A glycine-rich loop offers few side chains to grip, so a binder must recognize much of it through its backbone. The site on this DUF6966 domain-containing protein from Streptosporangiales set such a loop among helices bearing both hydrophobic residues and positively charged arginines. The binder was an antibody Fv, with VH and VL each numbered sequentially. All structures and binding effects were predicted computationally, and none was measured.

Target sequence: MAAPSEEDRVRRVLHALIELLERAGEPHASYAEGLRRLDSQVEEAHDRDSPELLQYAIRHILSLNGGMGSFRDVVLMNAQGVLPEQDEFYELRGQLFEAARDELR

Starting design: VH: EVQLVESGGGLVQPGGSLRLSCAASGFTISDSVMNWVRQAPGKGLEWVGEIRDVLGVVTTHYAESVKGRFTISRDDSKNSLYLQMNSLKTEDTAVYYCARWNSNSYGLDDDEGSKEPWGQGTTVTVSS VL: DIVMTQTPLSLSVTPGQPASISCKSSQSVVYDGRDTYLNWVLQKPGQSPQRLIYEASYRASGVPDRFSGSGSGTDFTLKISRVEAEDVGVYYCMQDYSAPTFGQGTKLEIK

Predicted complex (target, then binder):
Amino acid sequence: MAAPSEEDRVRRVLHALIELLERAGEPHASYAEGLRRLDSQVEEAHDRDSPELLQYAIRHILSLNGGMGSFRDVVLMNAQGVLPEQDEFYELRGQLFEAARDELR
Amino acid sequence: EVQLVESGGGLVQPGGSLRLSCAASGFTISDSVMNWVRQAPGKGLEWVGEIRDVLGVVTTHYAESVKGRFTISRDDSKNSLYLQMNSLKTEDTAVYYCARWNSNSYGLDDDEGSKEPWGQGTTVTVSS
Amino acid sequence: DIVMTQTPLSLSVTPGQPASISCKSSQSVVYDGRDTYLNWVLQKPGQSPQRLIYEASYRASGVPDRFSGSGSGTDFTLKISRVEAEDVGVYYCMQDYSAPTFGQGTKLEIK
Repeated sequence: MAAPSEEDRVRRVLHALIELLERAGEPHASYAEGLRRLDSQVEEAHDRDSPELLQYAIRHILSLNGGMGSFRDVVLMNAQGVLPEQDEFYELRGQLFEAARDELR
Repeated sequence: EVQLVESGGGLVQPGGSLRLSCAASGFTISDSVMNWVRQAPGKGLEWVGEIRDVLGVVTTHYAESVKGRFTISRDDSKNSLYLQMNSLKTEDTAVYYCARWNSNSYGLDDDEGSKEPWGQGTTVTVSS
Repeated sequence: DIVMTQTPLSLSVTPGQPASISCKSSQSVVYDGRDTYLNWVLQKPGQSPQRLIYEASYRASGVPDRFSGSGSGTDFTLKISRVEAEDVGVYYCMQDYSAPTFGQGTKLEIK
């Protein structure tokens, strides 16, 4: 699958997050399903050339930064502690919110 | 239009249990961050807890004052939110509200989703 | 928990005059240097609470433009440019950066 263009930064970061979460395994891999659904919403908006659907999808992504207890607060960890992937996860999650904010009208 | 209606309040003795309900209409509660907030007689507002979906994973969070005693759940088929209160104390006496609100400005801030209903409240009295 | 401190706790205002309420948080309510989790909530007599301001300065749907919020970090202000009779009630600041907490409330009365 070809990487998204720079205009598809949201999807590029979503794909990177999905891959990272799947590598991290359960229970963290469970988040990947939700991110795939968000990616599909962005894809559908582009396929229909619909700015309205795109804004709706972008707002759904931004709702992941919804204060205490939201996706903002997820930490990758197991019985032994915080996973090595946590720093990359933190960075990619921040990049997702930045990319989504840049797509808002 | 969006609405929330609480029920299940009443008089209960210390150490007792009570279950509050909150029926939602006009929106889907599983798509929302739902909160319980209480107000003791003559006092200010106090957040009790929340329930939400994080990418399909249902999560709950509680104020320290109720953690371990209160449980928030929901029944998506009935579009209803619940607060199970166990080991009740006199300081739990309050009007209990259910409410929907979004924590950031990027969510549903300009349409039907920007509405943030609170219910009318249901009264819980804990006394011997 | 983040402690929210309001001043004044009571305010008596002549109709048509401005009002100002201060709120201080015990620590920053700004996430990532960008998102400010500060809200103002009004409870009118005999009614359920309603949010007036979110993100420190944005008015919720249907809130008159005489209400404005400002501030950053730990210091926040709600202003009413011209108080009207329907503005009577208790005003709370509330943070939802972490486990939500409310200020003590400011009771606004008309004198």

At the start, VH Arg52 and VL Tyr37 hydrogen-bonded to the target loop's backbone, while VH Val54 and Leu55 lay against a neighboring hydrophobic patch. Each mutant was made from, and compared with, the best design so far, called the reference.

## VH position 107

Following substitution of phenylalanine in place of VH Gly107, predicted binding was enhanced. The glycine, in CDR-H3, had only grazed target Arg59, whereas the new ring rested against target Ser63. VH Val57 also gained contact with target Ser30. The ring probably covered surface that glycine could not reach, and this mutant became the reference.

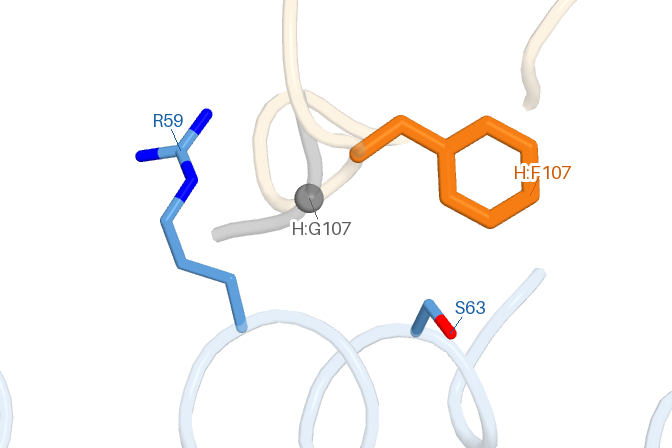
Phenylalanine (orange) in place of VH Gly107 (gray), with target Arg59 and Ser63 (blue). These views use one predicted model apiece and draw its polar contacts as dashes; the text follows the consensus of the predictions, so the two can differ.

## VL position 34

Consider tyrosine in place of VL Arg34. Relative to the reference, computed affinity was about the same. Both side chains lay against target Arg101 from CDR-L1. Separating like charges would ordinarily seem useful, but removing this one brought no evident gain, and the arginine stayed.

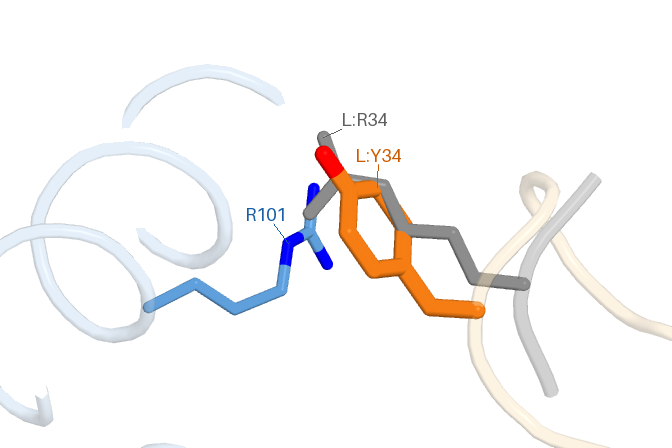
Tyrosine in place of VL Arg34, with target Arg101.

## VH position 104, VL positions 97 and 98

Serine in place of VH Asn104, with aspartates in place of VL Tyr97 and Ser98, may have rendered the binder more potent, according to the prediction. In CDR-L3, Asp97 preserved a backbone hydrogen bond to target Arg72 and added a salt bridge to it. Asp98, like the serine before it, only brushed target Met68. In CDR-H3, Ser104 gave up the asparagine's hydrogen bond to the backbone of target Asn65, and VL Tyr31 also lost contact with that residue.

The new charge pair was a plausible source of the gain, though no substitution was tested alone. All three were carried forward.

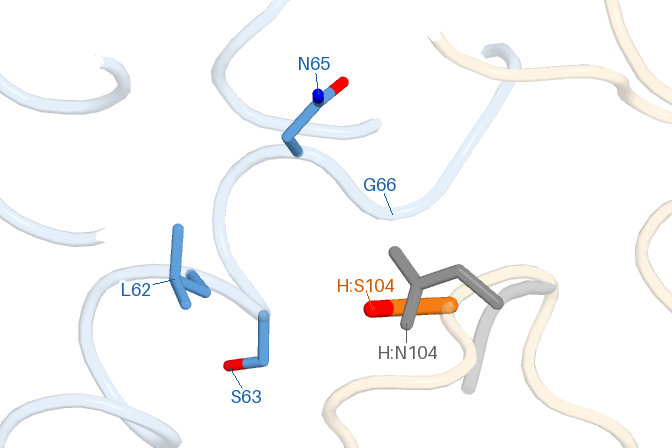
Serine in place of VH Asn104, with target Leu62, Ser63, Asn65 and Gly66.

## VH position 103

With glutamine in place of VH Ser103, predicted binding was reduced. In the reference, this CDR-H3 serine only skimmed target Gly66 and Gly67. Glutamine pressed against Gly66, while VH Val57 lost contact with target Ser30. A longer side chain so near the target's backbone may have shifted how the Fv sat. Serine was retained.

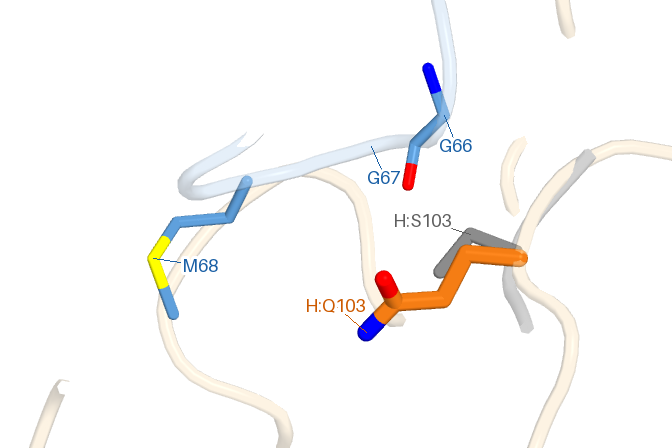
Glutamine in place of VH Ser103, with target Gly66, Gly67 and Met68.

## VL position 96, serine

Consider serine in place of VL Asp96. Modelled affinity was lowered, and the reference stood. Either residue joined CDR-L3 to target Met68 through a hydrogen bond between backbones, so the contacts did not explain the loss.

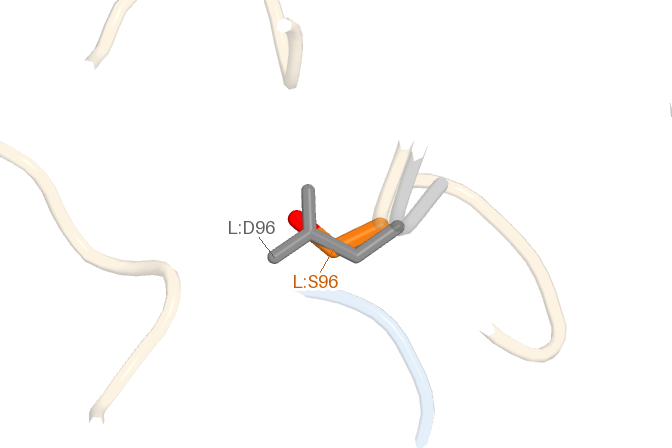
Serine in place of VL Asp96, with no target residue near enough to draw.

## VH position 55, methionine

Methionine in place of VH Leu55 was predicted to render the binder far less potent. From CDR-H2, leucine nestled against target Tyr31, Gly34, Leu35, Leu64 and Phe71. Methionine reached the same residues, although VH Val57 lost touch with target Ser30. Touching the same neighbors does not guarantee the same fit: branched leucine probably matched this patch better than a longer, more flexible chain. Leucine stayed.

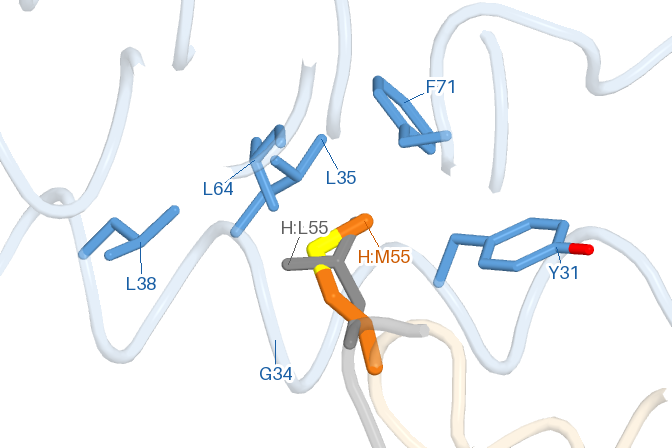
Methionine in place of VH Leu55, with target Tyr31, Gly34, Leu35, Leu38, Leu64 and Phe71.

## VH position 105, VL position 34

Following introduction of lysine in place of VH Ser105 and tyrosine in place of VL Arg34, computed binding was enhanced. The CDR-H3 serine had made no lasting target contact, and lysine came only to the edge of target Arg59. Tyrosine again lay against target Arg101 without bringing a like charge. Elsewhere, VH Ser104 settled against target Ser63, and VL Tyr31 regained target Asn65.

Tyrosine alone had been neutral in an earlier reference, suggesting a role for the lysine or for the changed surroundings, but neither substitution could take sole credit. Both entered the reference.

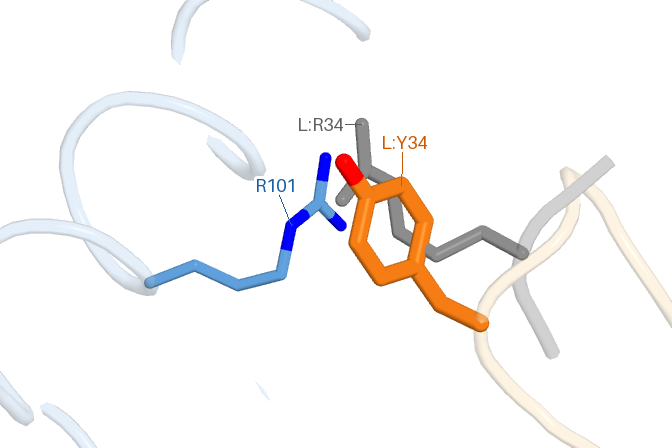
Tyrosine in place of VL Arg34 in the double mutant, with target Arg101.

## VL position 32

Consider glutamine in place of VL Asp32. Expected affinity was neither clearly raised nor lowered. Both residues, in CDR-L1, made only glancing contact with target Arg101, so the negative charge seemed to contribute little in this reference. Aspartate was kept.

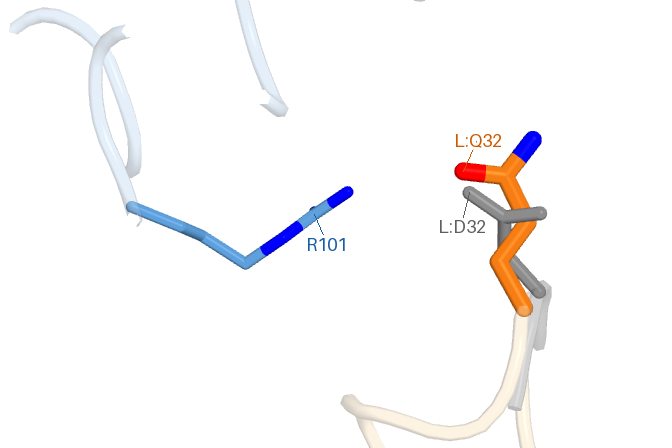
Glutamine in place of VL Asp32, with target Arg101.

## VH position 104, VL positions 34 and 37

Methionine in place of VH Ser104, valine in place of VL Tyr34 and glycine in place of VL Tyr37 together rendered the binder less potent in the prediction. Met104 lost the serine's contact with target Ser63, and Val34 scarcely reached target Arg101. Tyr37, in CDR-L1, had hydrogen-bonded to the backbone of target Asn65 and Gly67 and to the Asn65 side chain, while lying against Gly67. Glycine preserved none of this.

Tyrosine suits a glycine-rich loop because its ring can lie close to the backbone while its hydroxyl finds polar partners. Losing Tyr37 probably mattered, but its share could not be separated from the others. The mutant was set aside.

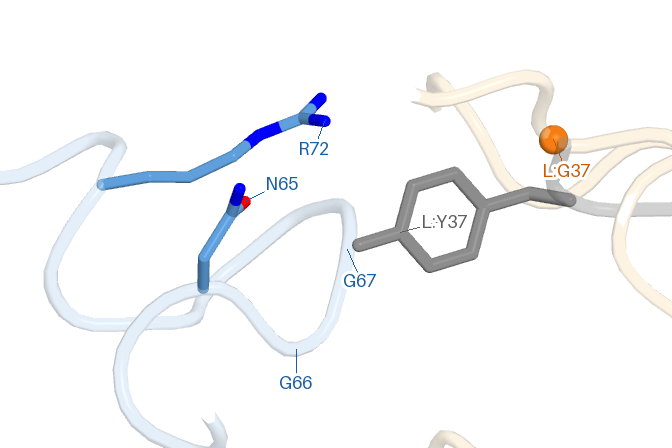
Glycine in place of VL Tyr37, with target Asn65, Gly66, Gly67 and Arg72.

## VH position 109

With proline in place of VH Asp109, predicted binding was essentially unaltered. Neither residue engaged the target consistently, which may be why this CDR-H3 position tolerated both a lost charge and a more restricted backbone. The reference was unchanged.

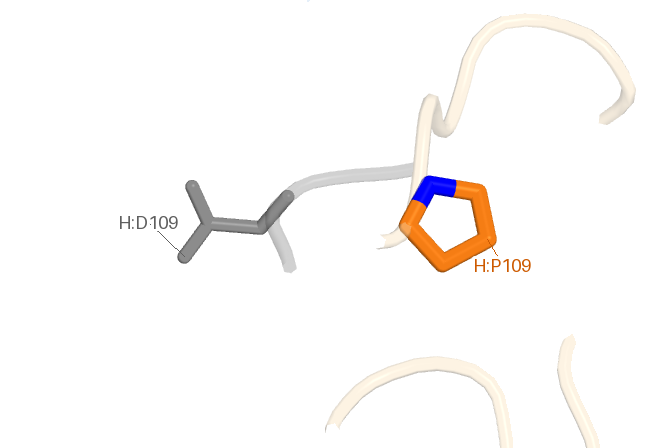
Proline in place of VH Asp109, with the old binder overlaid on the new pose and no target residue near enough to draw.

## VH position 55, glutamine

Consider glutamine in place of VL-paired VH Leu55. Relative to the reference, computed affinity was lowered. Glutamine kept most of leucine's neighbors but lost target Leu35, and its polar amide probably suited the hydrophobic patch poorly. Polarity could not be the whole explanation at this position, however, since nonpolar methionine had suffered a larger predicted loss. Shape appeared to matter too, and leucine was retained.

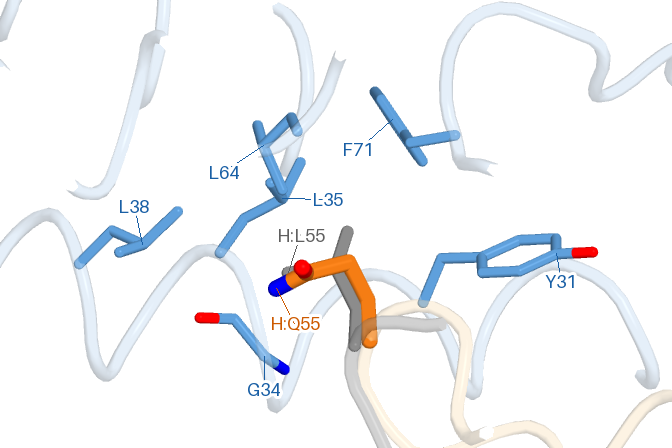
Glutamine in place of VH Leu55, with target Tyr31, Gly34, Leu35, Leu38, Leu64 and Phe71.

## VH position 106

Tryptophan in place of VH Tyr106 was predicted to leave the binder about equally potent. The CDR-H3 tyrosine rested on target Leu62 and Leu104, and tryptophan extended this contact to target Ser63. Either aromatic ring apparently covered the leucines adequately, with no benefit from the extra reach. Tyrosine stayed.

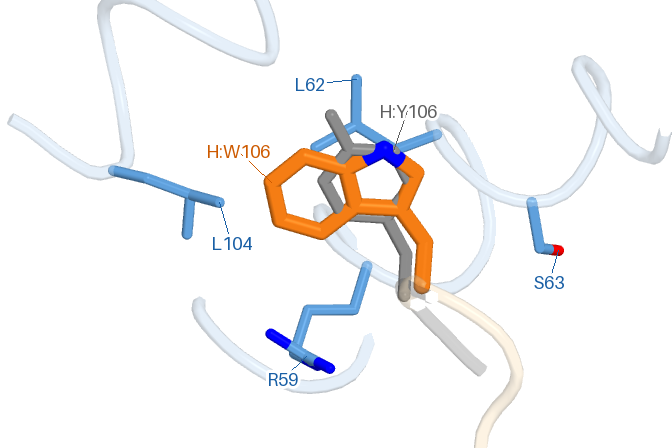
Tryptophan in place of VH Tyr106, with target Arg59, Leu62, Ser63 and Leu104.

## VH positions 52 and 103

Following substitution of tyrosine in place of VH Arg52 and glycine in place of VH Ser103, modelled binding was reduced. Arg52, in CDR-H2, had hydrogen-bonded to the backbone of target Met68 and lain along Gly69 and Ser70. Tyrosine bonded instead to the backbone of those latter residues, and Gly103 had no stable target contact. VH Ser104 lost target Ser63, while VL Asp32 gained a salt bridge to target Arg101.

The new interactions apparently did not repay what was lost, though either substitution could have been responsible. Neither was kept.

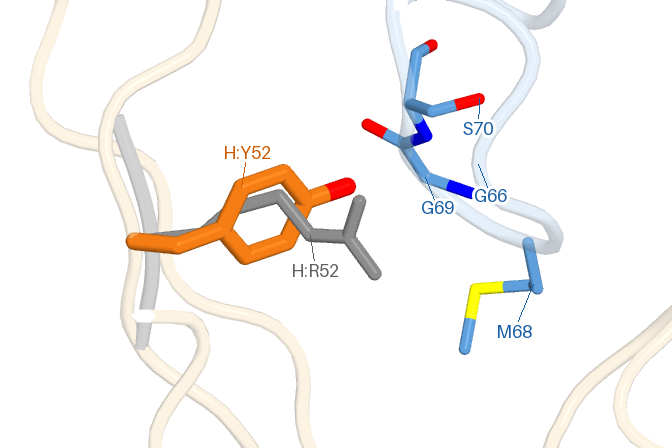
Tyrosine in place of VH Arg52, with target Gly66, Met68, Gly69 and Ser70.

## VL position 96, asparagine

Consider asparagine in place of VL Asp96. Predicted affinity was raised, and the substitution was kept. The backbone hydrogen bond with target Met68 persisted, VL Asp32 gained a salt bridge to target Arg101, and VH Ser104 lost contact with target Ser63. Removing the charge was not a sufficient explanation, because serine had also done so and fared worse. A neutral side chain of aspartate's shape may have positioned the nearby loops more favorably.

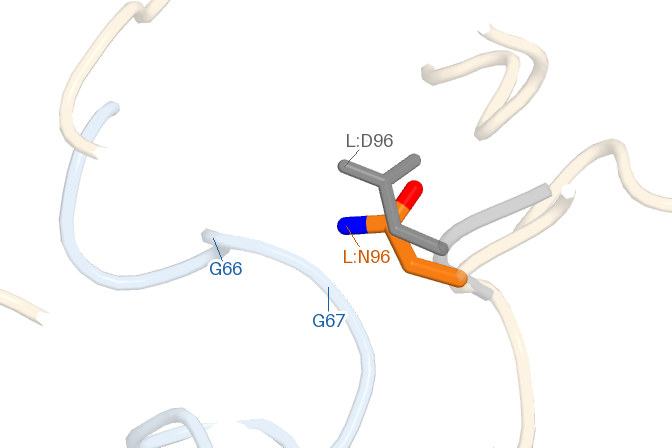
Asparagine in place of VL Asp96, with target Gly66 and Gly67.

## What the predictions favored

That mutant was the best design overall, with far better predicted binding than the start and a confidently modelled interface. It carried the new residues Ser104, Lys105 and Phe107 in VH, and Tyr34, Asn96, Asp97 and Asp98 in VL.

Final design: VH: EVQLVESGGGLVQPGGSLRLSCAASGFTISDSVMNWVRQAPGKGLEWVGEIRDVLGVVTTHYAESVKGRFTISRDDSKNSLYLQMNSLKTEDTAVYYCARWNSSKYFLDDDEGSKEPWGQGTTVTVSS VL: DIVMTQTPLSLSVTPGQPASISCKSSQSVVYDGYDTYLNWVLQKPGQSPQRLIYEASYRASGVPDRFSGSGSGTDFTLKISRVEAEDVGVYYCMQNDDAPTFGQGTKLEIK

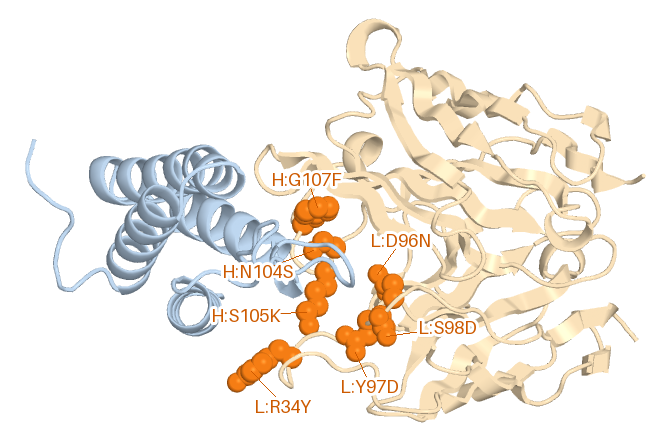
The final complex, with the target pale blue, the binder pale orange and side chains that differ from the start as orange spheres.

On the target's helices, the predictions favored leucine at VH 55 for the patch around target Tyr31 and Phe71, an aromatic ring at VH 106 for target Leu62 and Leu104, and phenylalanine at VH 107 against target Ser63. Along the glycine-rich loop, favored designs kept VH Arg52 and VL Tyr37 as hydrogen-bond partners for the backbone, with a small serine at VH 103 and asparagine at VL 96. VL Asp97 paired with target Arg72, while VL Tyr34 and Asp32 met target Arg101, although the separate value of each remained uncertain.

The predictions argued against methionine or glutamine at VH 55, glutamine's extra bulk at VH 103, serine at VL 96, and combinations that removed VH Arg52 or VL Tyr37.